# A nanobody against an ADF-H domain

The surface covered by this nanobody is a short loop and the helix that follows it, on an ADF-H domain-containing protein from Pentapetalae. The loop is polar, while the helix mixes hydrophobic and basic side chains.

Target sequence: MAVHDDCKLKFLELKAKRNYRFIVFKIEEKIQQVIVEKLGGPEETYDDFTASMPANECRYAVFDFDFITDENCQKSKIFFISWSPDTSRVRSKMLYASSKDRFRRELDGVQVELQATDPSEMSLDIIKGRAL

Starting nanobody: EVQLVESGGGLVQPGRSLTLSCAASGFTISGYIMGWYRQAPGKQRELVAAIFIGFTIYADSVKGRFTISRDNAKNSIYLQMNSLRPEDTALYYCAIIDEDATDINDLDAVAYWGQGTQVTVSS

Numbering is sequential along each chain, with no antibody scheme. The target's loop comprises D86, T87, S88 and R89, and its helix presents V90, R91, K93, M94, L95, A97 and S98. The binder's CDR1 and CDR2 lie against the helix, and CDR3 meets the junction of loop and helix. Every mutation is made in the binder, on the best design so far, called the reference. However plausible they look, the structures and binding effects described here are computed, not measured.

Trial 1. F52L and F55Y alter two CDR2 rings, the first resting on the target's R91 and M94, the second on M94, A97 and S98. Following these mutations, predicted binding is enhanced, and the variant becomes the reference. Both residues keep their partners, and L52 also reaches L95. Leucine may fit the helix more closely, or tyrosine may suit the polar edge near S98; their effects cannot be separated.

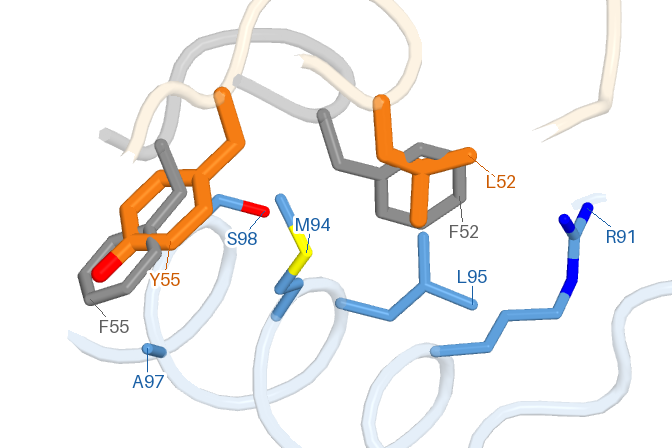
F52L and F55Y beside target R91, M94, L95, A97 and S98, with old side chains gray, new ones orange and target residues blue. In every panel, a dashed line is a polar contact in that particular model; the text goes by what most predictions agree on, which may be fewer bonds.

Trial 2. Two changes are made to CDR3: E99Y, where glutamate grazes the target's R89 and R91, and T102S, where threonine lies against T87 and S88 and makes a backbone hydrogen bond to K93. The predicted outcome for binding is a decline. Y99 packs against R91 and hydrogen-bonds to it, while S102 keeps the K93 bond but loses the loop packing. Removing threonine's methyl group, or a negative charge near two arginines, may outweigh the gain.

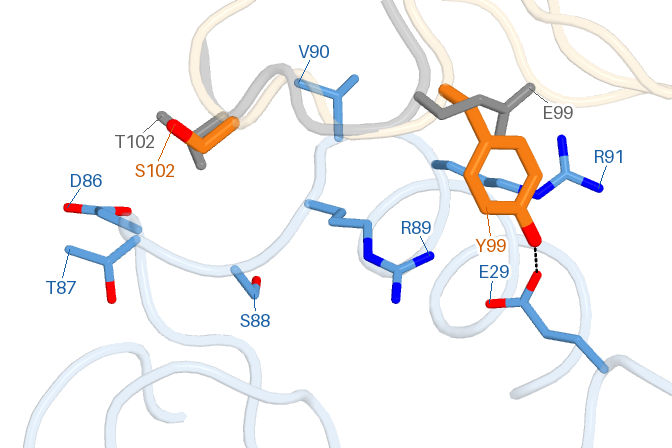
E99Y and T102S with target residues including T87, S88, R89 and R91.

Trial 3. I33L alters a CDR1 residue seated on the target's V90, R91 and M94, and D100A removes an aspartate salt-bridged to R89. The variant is predicted to associate less readily than the reference. L33 retains V90 and M94 but leaves R91, and A100 scarcely reaches R89. Weaker engagement of either arginine could account for the decline.

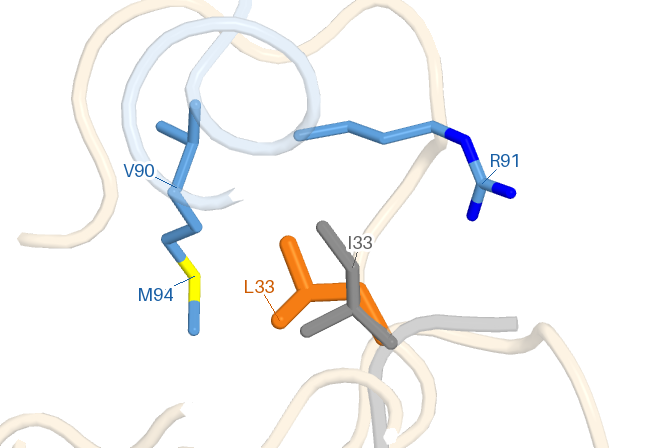
I33L beside target V90, R91 and M94.

Trial 4. A101F enlarges an alanine whose backbone hydrogen-bonds to that of the target's V90, and T102L replaces the threonine touching T87, S88 and K93. The variant's computed affinity, set against the reference, comes out far behind. No reliable bound structure emerges, so the new contacts are unknown. Where two backbones approach so closely, there may be little room for a phenyl ring.

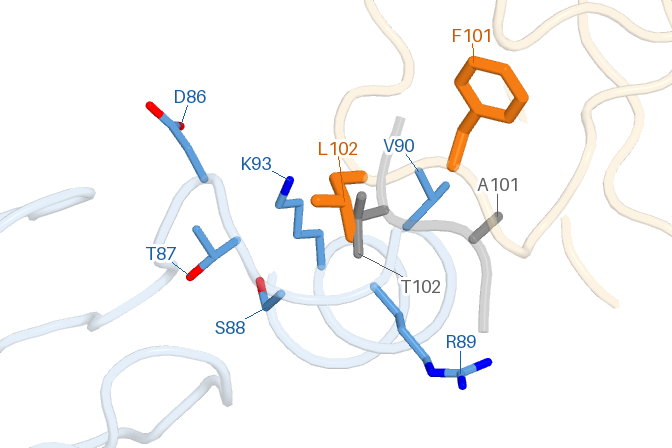
A101F and T102L with target D86 to V90 and K93.

Trial 5. L52Q and Y55L change the residues covering the target's R91, M94, L95, A97 and S98, while T102H changes the threonine against T87 and S88. The prediction is a much worse binder, whose placement on the target is uncertain. A polar amide is plausibly unwelcome against M94 and L95, although the other two mutations may contribute as much.

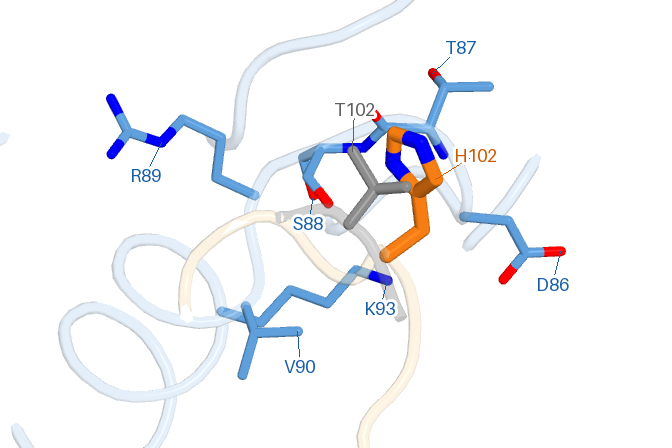
T102H with target D86 to V90 and K93.

Trial 6. G31D, Y32A and I57V replace a glycine with a backbone hydrogen bond to the target's R91, a tyrosine that only brushes R91, and an isoleucine on M94. Following these mutations, predicted binding is essentially unaltered, and the reference stays. D31 keeps the backbone bond and adds a salt bridge to R91, and V57 still meets M94. However, A32 makes no lasting contact and the binder's I33 loses M94, so gains and losses may cancel.

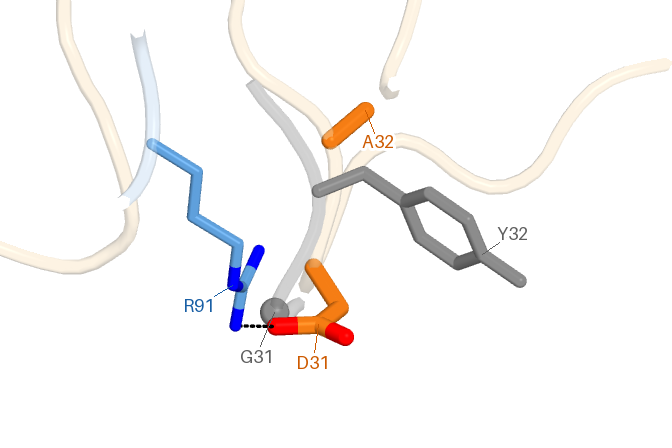
G31D and Y32A near target R91.

Trial 7. The binder receives G31E and A101G, at positions whose backbones hydrogen-bond to the target's R91 and V90, respectively. The modelled outcome is a steep decline in binding, with no dependable picture of the complex. Neither bond requires a side chain, but glycine could loosen CDR3 enough to disfavor its bound shape. The long glutamate may also be poorly accommodated.

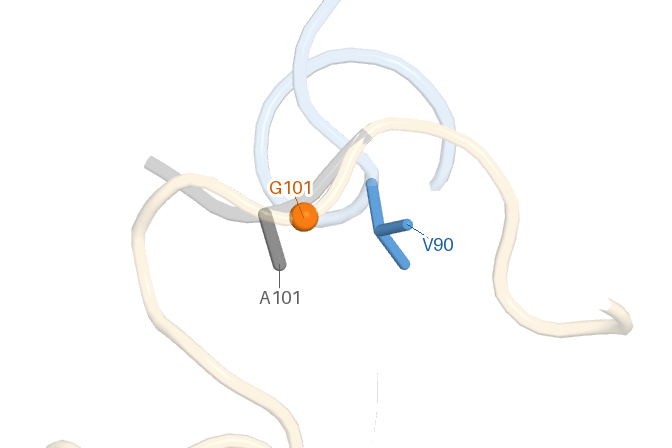
A101G beside target V90.

Trial 8. D100Q neutralizes the salt-bridge partner of the target's R89, and A101Q lengthens the residue bonded to the backbone of V90. This variant is expected to associate far less readily than the reference. Its contacts cannot be assigned with confidence. Loss of charge pairing and crowding beside V90 are both reasonable explanations.

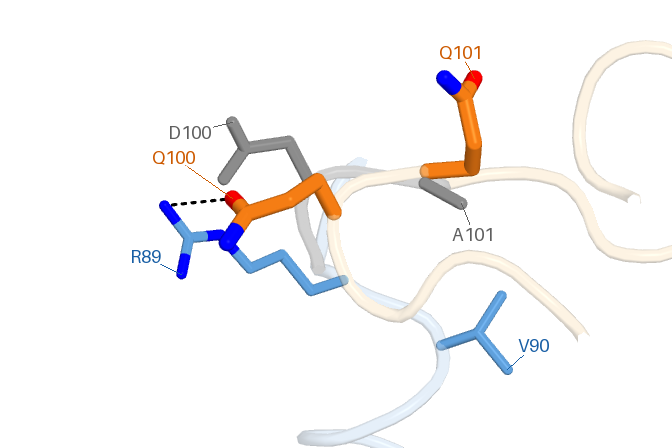
D100Q and A101Q with target R89 and V90.

Trial 9. G31D replaces the glycine bonded to the target's R91, and I104L alters a CDR3 residue lying on V90. The variant's predicted affinity comes out ahead, and it becomes the reference. D31 keeps the backbone bond, this time without a salt bridge, and L104 stays on V90, so the contacts do not explain the gain. Leucine may fit better, or aspartate may stiffen CDR1, but neither is tested alone.

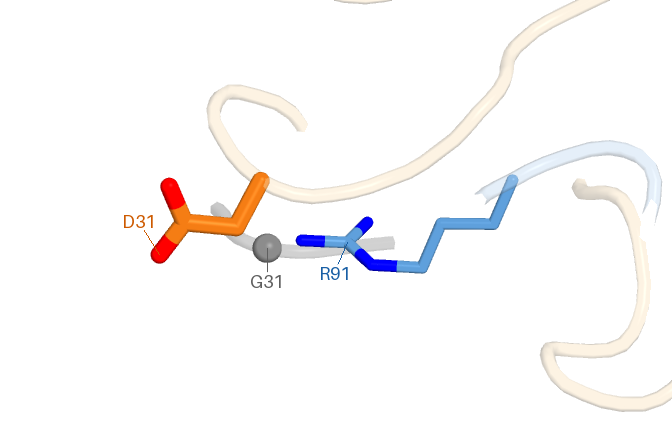
G31D beside target R91.

Trial 10. S30R and T56G change residues with no persistent target contact, and Y32A trims the tyrosine at the fringe of the target's R91. The prediction is a better binder, and all three mutations pass into the reference. R30 and G56 still make no stable contact, and A32 only skims R91. The contacts offer no explanation, although an indirect effect on CDR shape is possible.

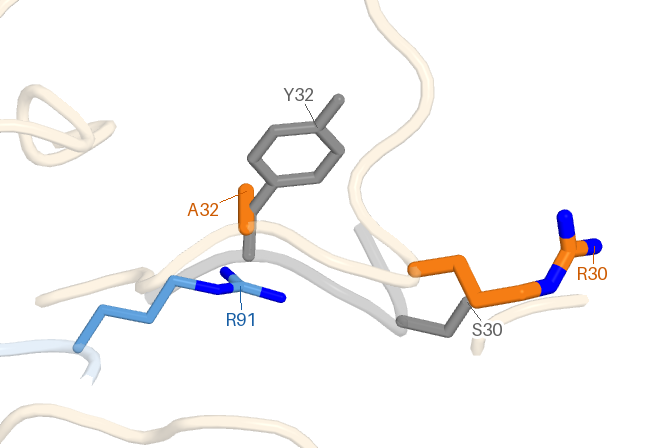
S30R and Y32A with target R91.

Trial 11. I51L, A101E and L104Y alter a residue in marginal contact with the target's M94 and the two that hold V90, by backbone bond and by packing. Following these mutations, predicted binding is sharply reduced, and no trustworthy arrangement is found. A carboxylate and a bulky phenol probably suit the small, nonpolar V90 poorly, though I51L cannot be excluded.

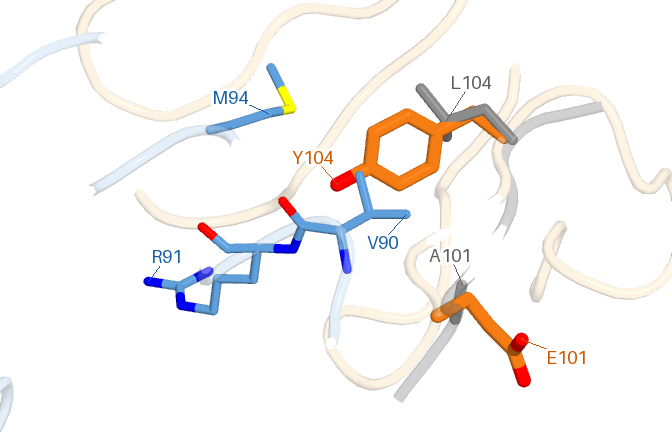
A101E and L104Y, laid onto the earlier design's pose, with target V90, R91 and M94.

Trial 12. Two changes are made: I33W, at a residue now resting on the target's V90 and R91, and T102K, at the contact with T87, S88 and K93. The computed outcome is a large decline in binding. W33 covers V90, R91 and M94, and the binder's I53 gains S98, but K102 merely grazes V90. The backbone bonds of the binder's D31 and A101 disappear, as does the packing of L104. The larger side chains appear to displace the binder from its earlier seat.

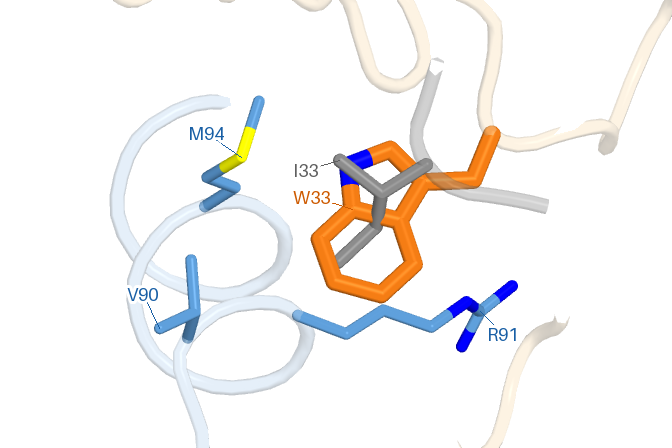
I33W beside target V90, R91 and M94.

Trial 13. A32W enlarges a residue at the edge of the target's R91, Y55M replaces the ring over M94, A97 and S98, and T102Y replaces the threonine at T87, S88 and K93. The variant is predicted to associate less readily than the reference. W32 and M55 touch what their predecessors did. Y102 spreads over T87, S88 and R89 but lacks the K93 hydrogen bond, for which broader packing may be a poor substitute.

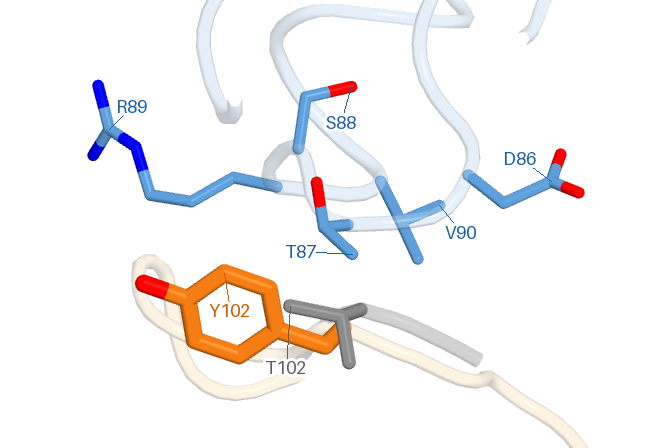
T102Y with target D86 to V90.

Trial 14. Y55E puts a charge where tyrosine covers the target's M94, A97 and S98, and T102H replaces the threonine that engages T87, S88 and K93. The variant's modelled affinity comes out behind that of the reference. E55 loses hold of the helix, as might be expected of a carboxylate at a largely nonpolar patch. H102 hydrogen-bonds to the T87 backbone and leans on R89, but gives up K93. Either loss could matter.

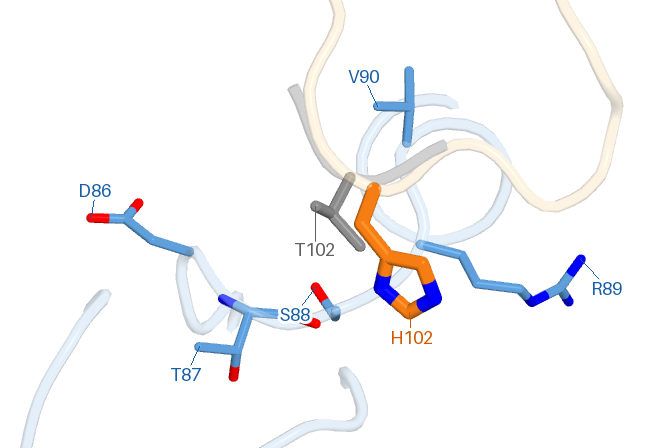
T102H with target D86 to V90.

Trial 15. L52G removes a side chain now lying on the target's R91 and M94, and L104N makes the partner of V90 polar. The prediction is a far worse binder, with no well-defined binding geometry. Glycine leaves a gap and asparagine favors water, so the likely cause is lost hydrophobic packing in both CDR2 and CDR3.

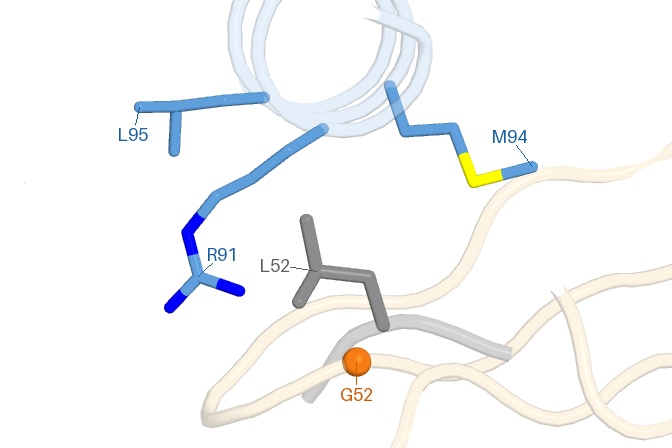
L52G beside target R91, M94 and L95.

Trial 16. I33L and I57V replace isoleucines, the first touching the target's V90 and R91 and the second M94. Following these mutations, predicted binding is about the same, and the reference is retained. L33 keeps V90 and trades R91 for M94, while V57 stays on M94. Both positions seem to tolerate similar aliphatic residues, which hints that D100A was the costlier mutation in trial 3, although the reference has since changed.

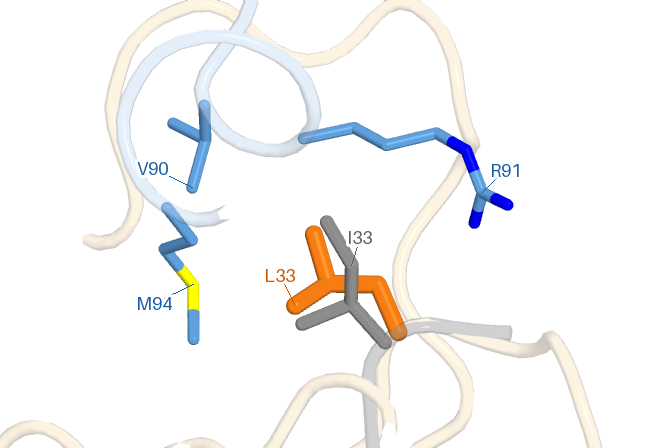
I33L with target V90, R91 and M94.

Trial 17. The binder receives I57P and L104R, at residues packed against the target's M94 and V90, respectively. The predicted outcome is a severe decline in binding, and the complex cannot be modelled with confidence. Proline may distort the CDR2 backbone, and arginine would bring a long, charged side chain to a hydrophobic contact.

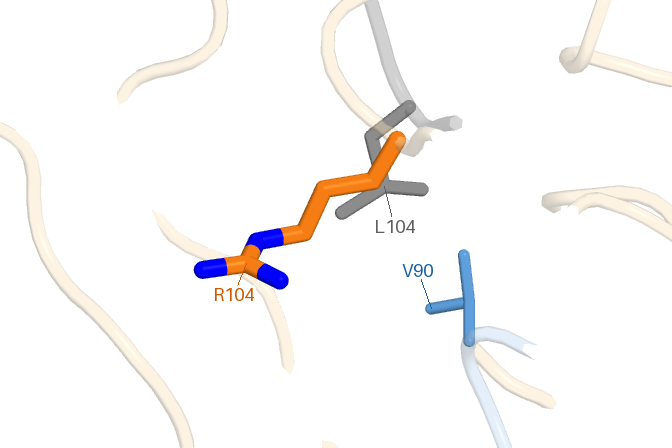
L104R beside target V90.

The best design overall is the reference established in trial 10, carrying S30R, G31D, Y32A, F52L, F55Y, T56G and I104L. It is predicted to bind far better than the starting nanobody, with moderate confidence in the modelled interface.

Final nanobody: EVQLVESGGGLVQPGRSLTLSCAASGFTIRDAIMGWYRQAPGKQRELVAAILIGYGIYADSVKGRFTISRDNAKNSIYLQMNSLRPEDTALYYCAIIDEDATDLNDLDAVAYWGQGTQVTVSS

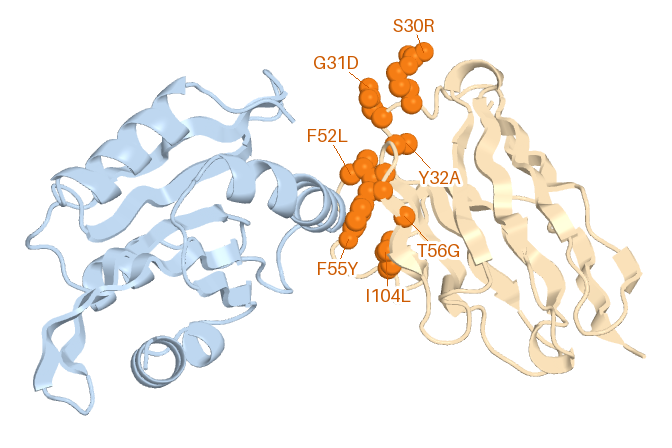
The whole final complex, with the target pale blue, the binder pale orange and side chains that differ from the start as orange spheres.

Against the target's helix, the predictions favor hydrophobic side chains of moderate size: isoleucine or leucine at binder position 33, leucine at 52, and isoleucine or valine at 57, together covering V90, R91 and M94. The binder's L104 also rests on V90, and its Y55 spans M94, A97 and S98.

Around the target's loop, they favor backbone hydrogen bonds, from the binder's D31 to R91, E99 to R89, A101 to V90 and T102 to K93. The compact A101 and T102 are best kept, since every variant that replaces either is predicted to bind less well. Acidic residues near the target's arginines seem suitable, although the starting salt bridge from the binder's D100 is not among the final contacts.

The predictions disfavor glutamine or glycine at binder position 52, charged or bulky polar replacements at 104 along with asparagine there, glutamate at 55, tryptophan at 33 and proline at 57. Because the mutations always come in groups, each preference is an inference. Taken together, they favor snug nonpolar packing that leaves the backbone hydrogen bonds undisturbed.